Q: The starting design is a 74-residue minibinder against the ubiquitin-like autophagy protein Atg8 from Pithoviruses.

Target sequence: MQNRVSDIQEVISKHPDKVPVILIDRLGIMKSTRYITPRDQHVSEFLFHIRKRTVLRENEALFLFVGNTIPLTSQTMGSLYDKYKGVDLMLTMRVEKENSFGYHE

Starting design: MKKLRPLTKKEREKYQKLLDEKGDEREKIDKILKEGSEEIRKKYTKKFKETVKIIFDLQYILDGGEDLPWEDPQ

The predicted pose of the binder on its target:
Amino acid sequence: MQNRVSDIQEVISKHPDKVPVILIDRLGIMKSTRYITPRDQHVSEFLFHIRKRTVLRENEALFLFVGNTIPLTSQTMGSLYDKYKGVDLMLTMRVEKENSFGYHE
Amino acid sequence: MKKLRPLTKKEREKYQKLLDEKGDEREKIDKILKEGSEEIRKKYTKKFKETVKIIFDLQYILDGGEDLPWEDPQ
């Protein structure tokens, strides 16, 4: 398997209007963890689209963390990327879930 | 690239835990590199690259040995 870090510079150059996102999926709920998404897309829109690529139950909500911060859903993915991208030029976020019916046990 | 054999539940849990730990490690080193002097950046750059590579390798293992493409989620 080739060095995937060198691939990111090529991916970025091919998609100047998009930003690369890596999800750290410790729960194993994501079917895919590598995304290249439009800069002008809002976080809420990104969440809506990637939700479809999860194995989450209907009563479970998907959350993304950048460090210890949950991004504002009204931010664009480009703004989030510019603020939080790592030195590896990727926006790396942690995937979490929450049961939205916690009192319905 | 060749598919890997299916992971047992115990193996999957081990690799997912390690992935979480490496994600935390990456975040710490990234902060050091962003906030540090040029001298500090020289000390930690190799470690950061190694950590990112391990994350990609763990994701590859967890994905069953497939080199999945970058997806546009639209």

How does the binder sit?

A: It uses two helices and a C-terminal loop. On the first helix, binder R26 forms a salt bridge with target D88. On the second, binder F48 rests against target V87 and D88, and binder F56 against target R4, I22, R34 and M90. The loop runs along the target's R34 to I36 strand, with binder E71 pairing backbone to backbone while its neighbours W70 and P73 meet largely hydrophobic patches. These structures, like every gain, loss or unchanged result described here, are computed rather than measured.

Q: What does the binder swap R26Q do?

A: Predicted binding is much weaker, and the candidate has no reliable placement on the target. Arginine pairs with target D88 and hydrogen bonds to target T92. Glutamine is shorter and uncharged, so losing the salt bridge is a likely cause.

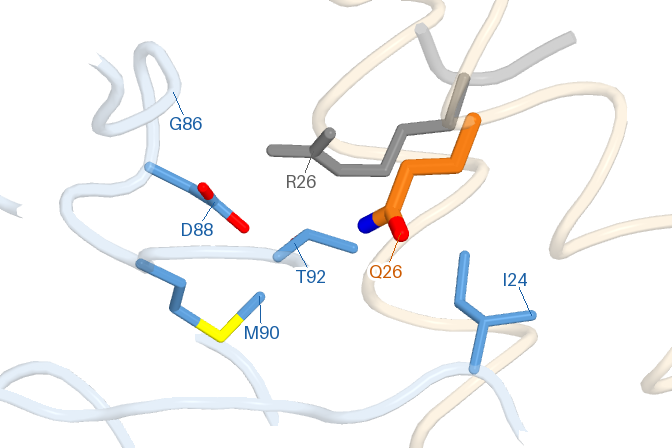
R26Q near target D88, M90 and T92, with the old side chain gray, the new one orange and target residues blue. Dashes in these pictures mark polar contacts in a single prediction; the discussion ignores those that don't recur across predictions.

Q: What about Q74M, at the binder's tip?

A: It is predicted to be damaging. Glutamine touches target P38 and hydrogen bonds to target H49, while methionine only leans on H49. Binder D57 also loses its salt bridge to target R4, and binder P73 its contact with target I50. A polar side chain may suit this end better.

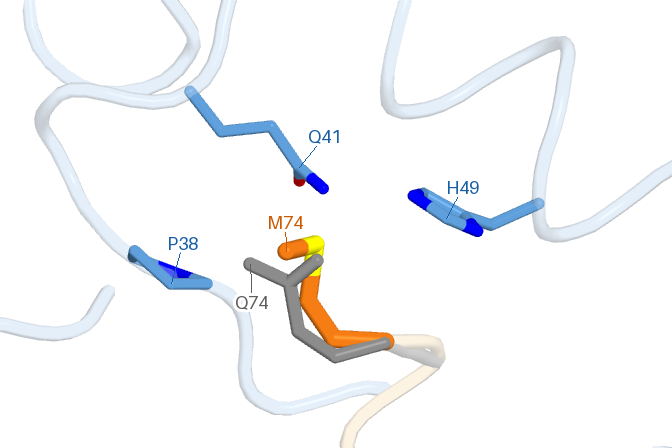
Q74M with target P38, Q41 and H49.

Q: And Q59F, on the second helix?

A: Predicted binding is much stronger, and this candidate becomes the working design. Glutamine hydrogen bonds to the backbone of target L23, whereas phenylalanine lies against target I22, T33 and R34. Covering the isoleucine and the nonpolar parts of its neighbours with a ring plausibly outweighs the lost bond. Binder D30 and K34 also gain contact with target G86 and V87, respectively.

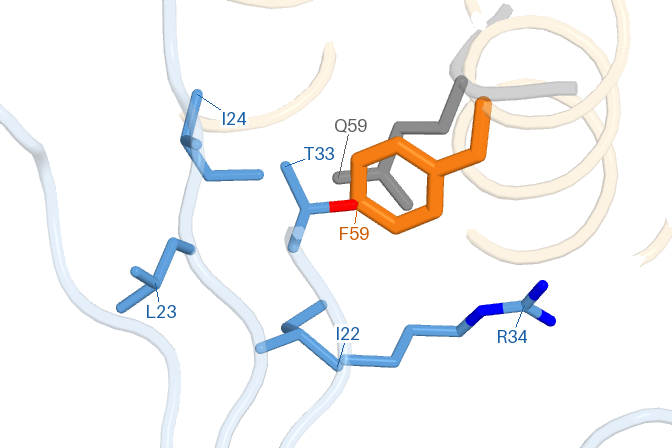
Q59F among target I22, L23, I24, T33 and R34.

Q: With F59 in place, how do R26T, F48K and D57F fare together?

A: They are predicted to be severely damaging, with no dependable bound structure. Threonine cannot keep the salt bridge to target D88, and lysine puts a charge where a ring meets target V87. Binder D57 only grazes target R4 in the working design. The three effects cannot be separated.

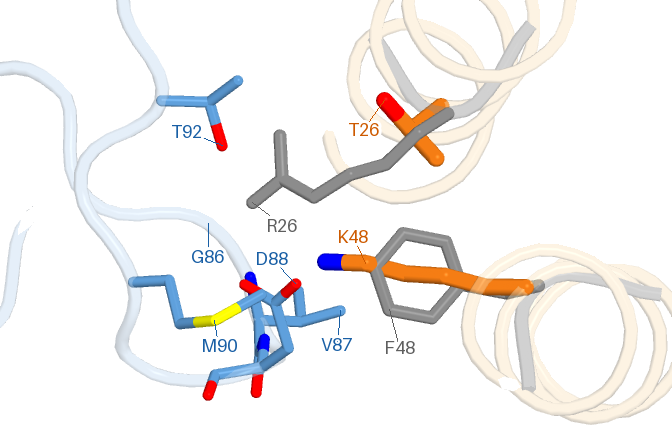
R26T and F48K laid onto the earlier design's pose, near target V87, D88 and T92.

Q: What happens with P73Q in the loop?

A: Predicted binding is far weaker, and the binder's position becomes uncertain. Proline nestles among target Y35, T37, F46, H49 and I50, with its backbone hydrogen bonded to target R53. A flexible, polar glutamine probably sacrifices both that compact hydrophobic fit and the ring's restraint on the loop.

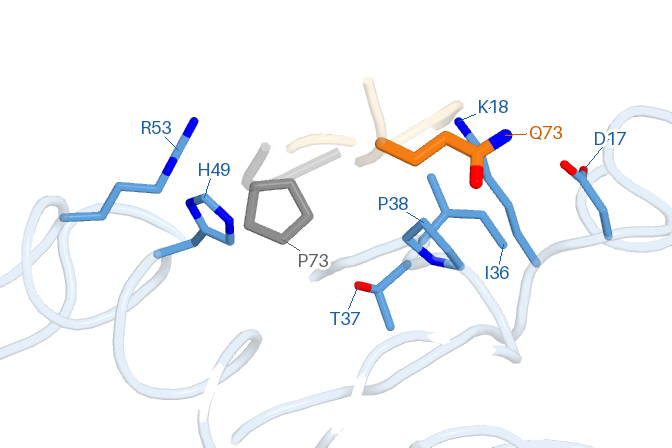
P73Q laid onto the earlier design's pose, near target T37, H49 and R53.

Q: How about Q16Y, K17E and I32L, all on the first helix?

A: The combination is predicted to be advantageous, and all three swaps join the working design. Binder Q16 only brushes the target's D25 to G28 loop, while the broader tyrosine settles against target R26 and G28. Binder positions 17 and 32 have no lasting target contact before or after. Tyrosine is the visible change at the interface, but no candidate isolates its contribution.

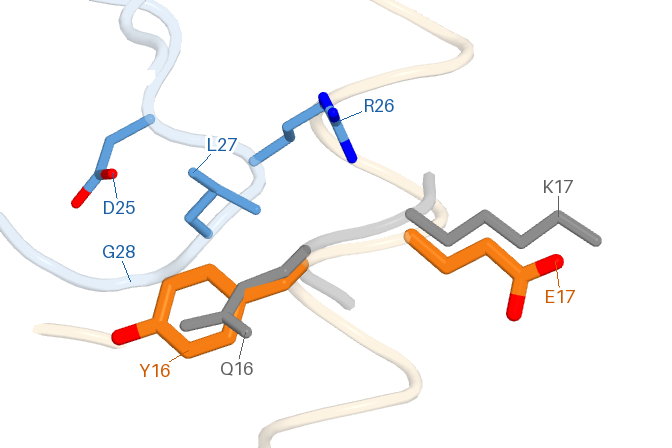
Q16Y and K17E with target D25, R26, L27 and G28.

Q: Does R12K change anything?

A: It is predicted to be tolerated, with about the same result, so the working design keeps R12. Both residues are positive, and neither steadily engages the target from this part of the first helix.

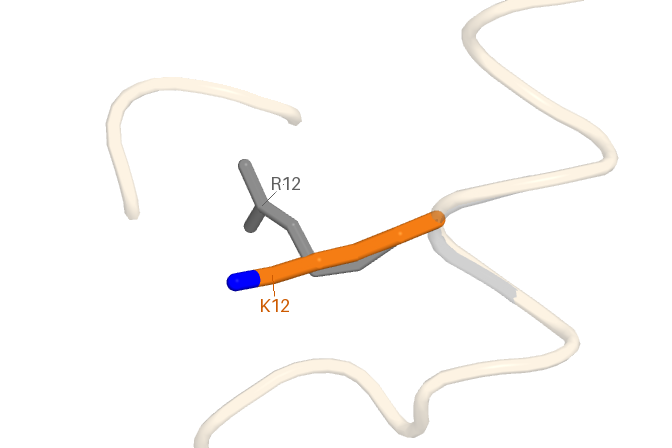
R12K, with no target residue close enough to be drawn.

Q: What comes of combining R26F, W70F and D72N?

A: Predicted binding is much weaker, and no trustworthy complex emerges. The swaps remove the charges that pair binder R26 with target D88 and binder D72 with target K18. Binder W70 hydrogen bonds to target N3 and fills a site including target I8, P20, I22, I36 and M90. Phenylalanine is smaller and lacks the ring NH. Any of these losses could matter.

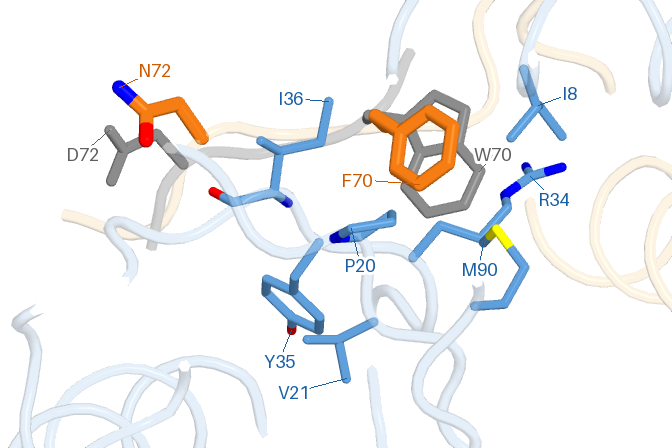
W70F and D72N with target I8, P20, R34, I36 and M90.

Q: And K53A, on the second helix?

A: Predicted binding is essentially unchanged, and the swap is not carried forward. Neither lysine nor alanine holds a contact with the target, which probably explains why trimming the side chain matters so little.

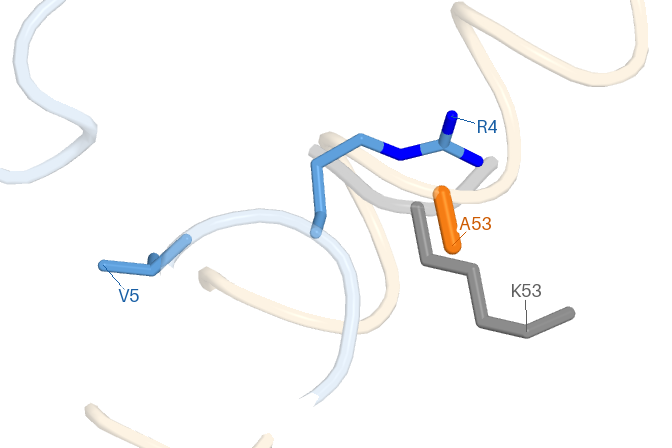
K53A near target R4 and V5.

Q: What do R26L, D57A and E71D do as a group?

A: They are predicted to be very damaging, leaving no reliable binding arrangement. Leucine and alanine cannot form the salt bridges to target D88 and R4. Besides its backbone pairing, binder E71 reaches target S32, Y35 and R53. Aspartate keeps the charge but is a carbon shorter, which might strain the salt bridge to R53, though its share of the loss is unknown.

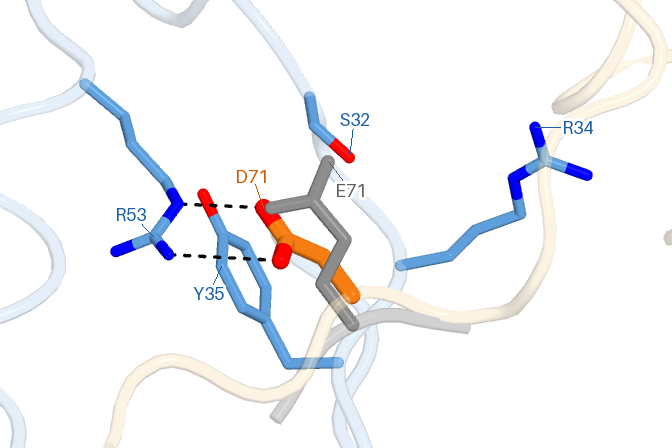
E71D with target S32, R34, Y35 and R53.

Q: How does a candidate with Y16L, D30N and F59Q compare?

A: Its predicted binding is much weaker. Leucine still touches target R26 and G28, and asparagine keeps the hydrogen bond to target V87's backbone, though contact with target G86 goes. Glutamine trades the ring's contacts with target I22, T33 and R34 for the earlier bond to target L23. Since Q59F helps so much alone, its reversal probably contributes, and new polar contacts elsewhere do not compensate.

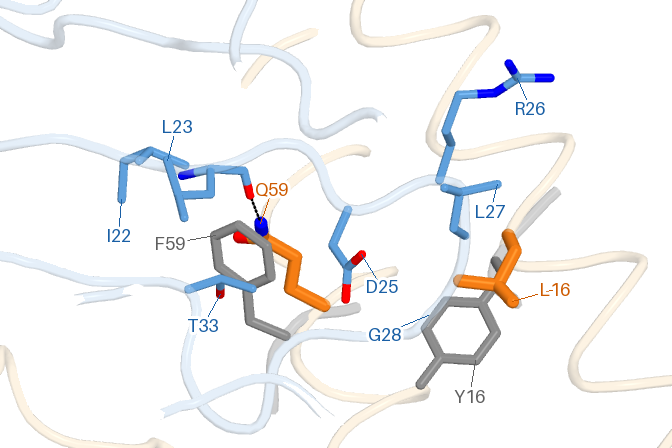
F59Q and Y16L with target I22, L23, R26, G28 and T33.

Q: What about R26Y, D30N and D57N?

A: This set is predicted to be strongly damaging. Tyrosine hydrogen bonds to target D88 and T92, and binder N30 keeps the aspartate's contacts with target G86 and V87. However, the salt bridges to target D88 and R4 disappear, with binder N57 merely skimming target Q2. Neutral contacts may be poor substitutes for those charge pairs.

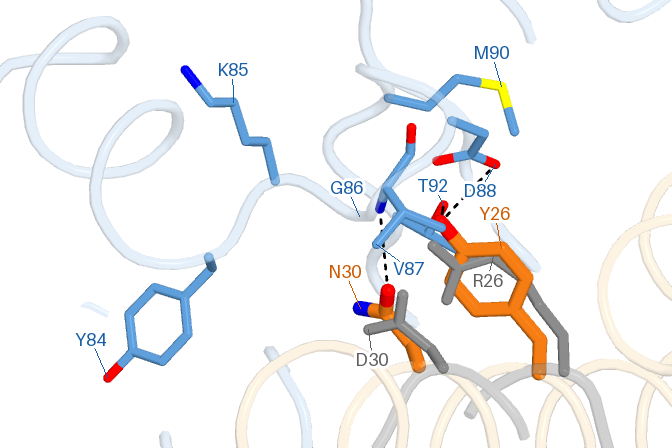
R26Y and D30N with target G86, V87, D88 and T92.

Q: What is the effect of E27D, on the first helix?

A: Predicted binding stays about level, so the working design retains E27. Glutamate only just reaches target G67, and the shorter aspartate has no regular partner. Contacts shift elsewhere, including a new salt bridge from binder E13 to target R26, without a net benefit.

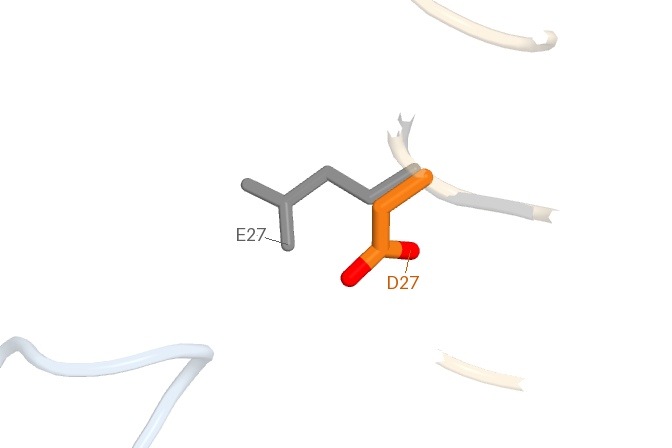
E27D, with the old binder laid onto the new pose and no target residue close enough to be drawn.

Q: Suppose R26Y comes with F56S and W70F?

A: Predicted binding is far weaker, and the candidate cannot be placed with confidence. Binder F56 and W70 both touch target I22, R34 and M90, so shrinking both probably leaves that shared surface poorly covered. The charge facing target D88 goes too, so the aromatic swaps cannot take all the blame.

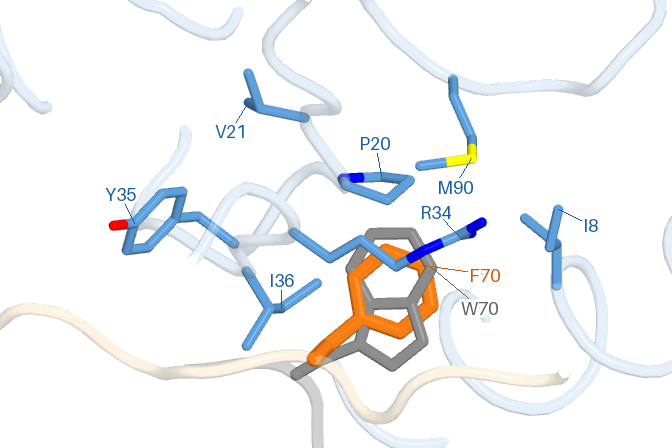
W70F among target I8, P20, Y35, I36 and M90.

Q: And L19V, F56Q and W70L together?

A: They are predicted to be highly damaging, again without a dependable complex. Binder L19 rests on target I24, and valine has less reach. Glutamine and leucine replace the two large rings around target I22 and M90. Reduced hydrophobic contact is a reasonable explanation for the group as a whole.

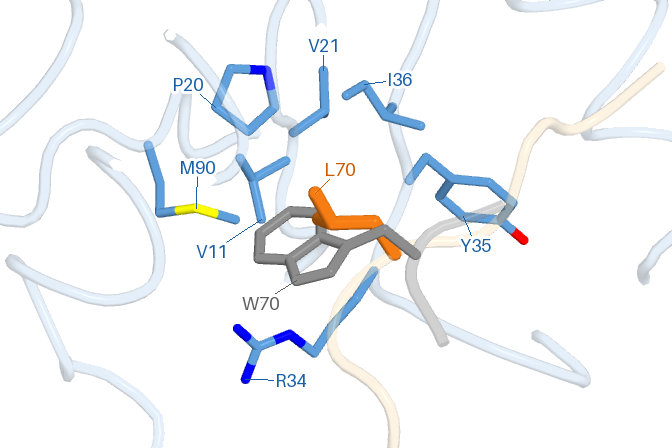
W70L among target V11, P20, Y35, I36 and M90.

Q: How does Q74I fare?

A: Predicted binding is weaker. In the working design, glutamine touches only target P38. Isoleucine keeps that contact and adds target H49, so the contacts do not explain the decline. Together with Q74M, it suggests that a hydrophobic side chain is unwelcome at the binder's tip.

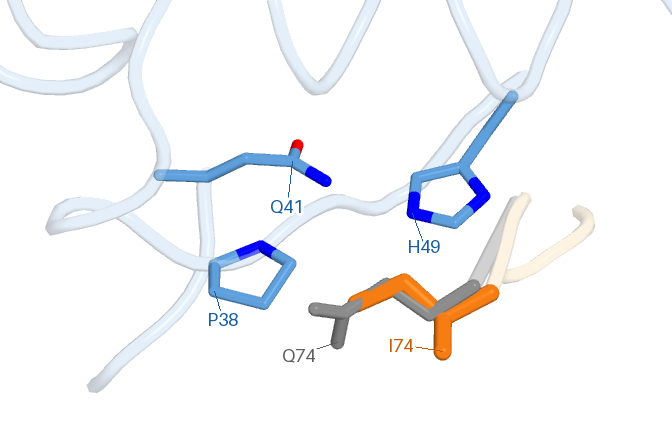
Q74I with target P38, Q41 and H49.

Q: What does F48S do on the second helix?

A: It makes predicted binding much weaker. Phenylalanine covers target V87 and D88, whereas the small, polar serine hardly reaches V87. Contacts rearrange elsewhere, but the likeliest cause is the loss of a broad nonpolar surface against this target loop.

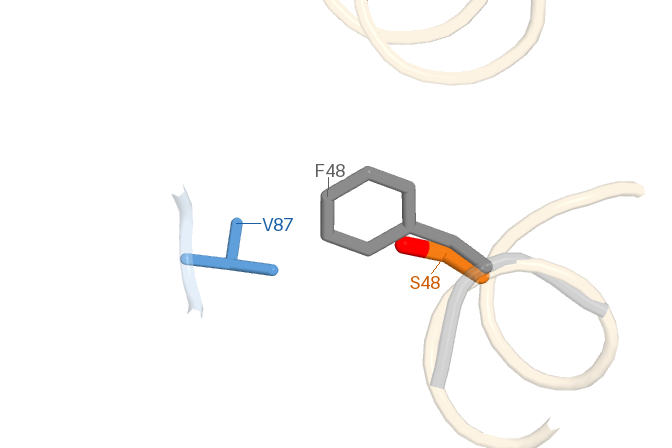
F48S beside target V87, with the old binder laid onto the new pose.

Q: What about R26Y by itself?

A: Even alone, it is predicted to be severely damaging. Tyrosine touches and hydrogen bonds to target D88 but cannot replace arginine's salt bridge, and a new bridge from binder E27 to target R94 does not make up the difference. As with R26Q, the missing ingredient appears to be positive charge within reach of D88.

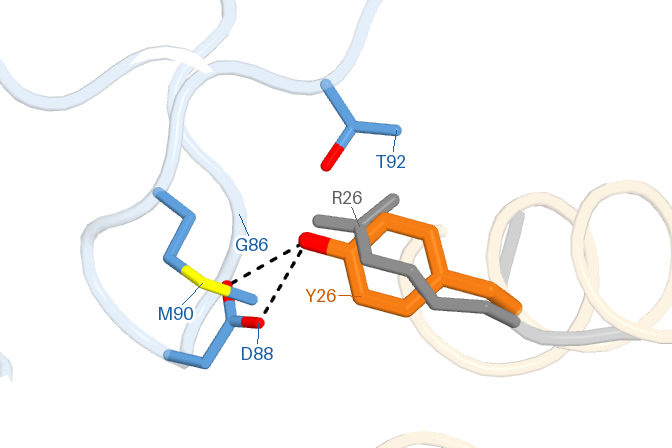
R26Y with target G86, D88, M90 and T92.

Q: How do F56W, D57Q and L68E work out?

A: Predicted binding is weaker. Tryptophan keeps most of phenylalanine's contacts, and binder E68 lies against target R34 and bonds to it through the backbone, where leucine makes only glancing contact. But glutamine gives up the salt bridge to target R4, and binder I55 and F59 lose touch with target I24 and T33, respectively. The larger ring might displace its neighbours, though no swap is isolated.

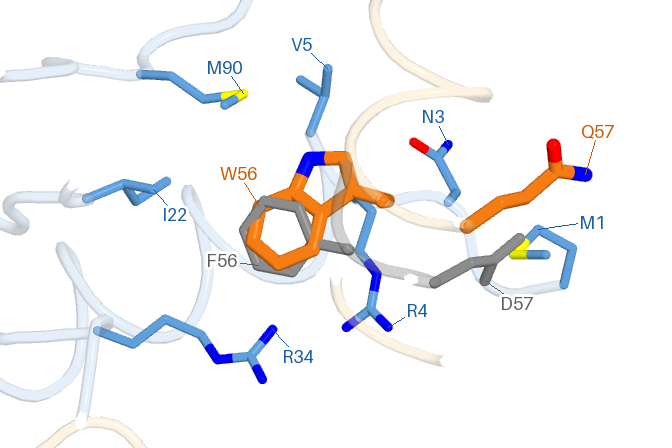
F56W and D57Q with target M1, R4, I22, R34 and M90.

Q: Which design is best overall?

A: It is the working design carrying Q59F, Q16Y, K17E and I32L. Its predicted binding is much stronger than the starting design's, and its interface is modelled with confidence.

Final design: MKKLRPLTKKEREKYYELLDEKGDEREKIDKLLKEGSEEIRKKYTKKFKETVKIIFDLFYILDGGEDLPWEDPQ

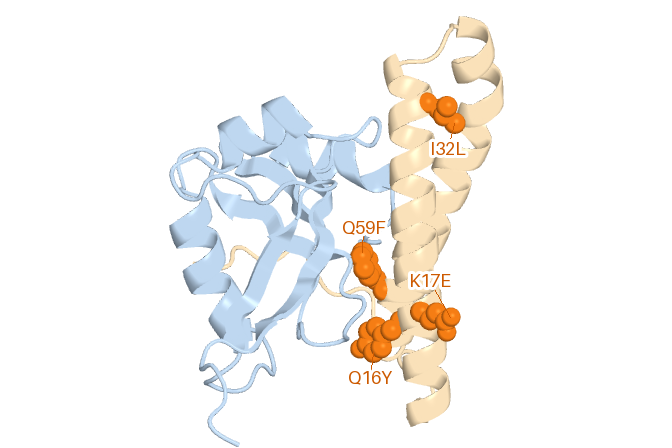
The whole final complex, with the target pale blue, the binder pale orange and side chains that differ from the start as orange spheres.

Q: What does this target want from a binder?

A: The clearest evidence comes from single swaps. The predictions favor arginine at binder position 26 to pair with target D88, phenylalanine at 48 to cover target V87, phenylalanine at 59 against target I22, T33 and R34, and proline at 73 beside target Y35, F46 and I50.

With less certainty, because these positions change only in groups, they favor keeping the binder's aromatic F56 and W70 around target I22 and M90, and its Y16 by target R26 and G28. The same goes for the binder's acidic D57, E71 and D72, facing target R4, R53 and K18, respectively.

Binder positions 12, 27 and 53 tolerate the one swap tried at each. The predictions argue against removing the charge at binder position 26, putting polar residues at 48, 59 or 73, or making the tip at 74 hydrophobic, even when the replacement offers a new hydrogen bond or an extra contact.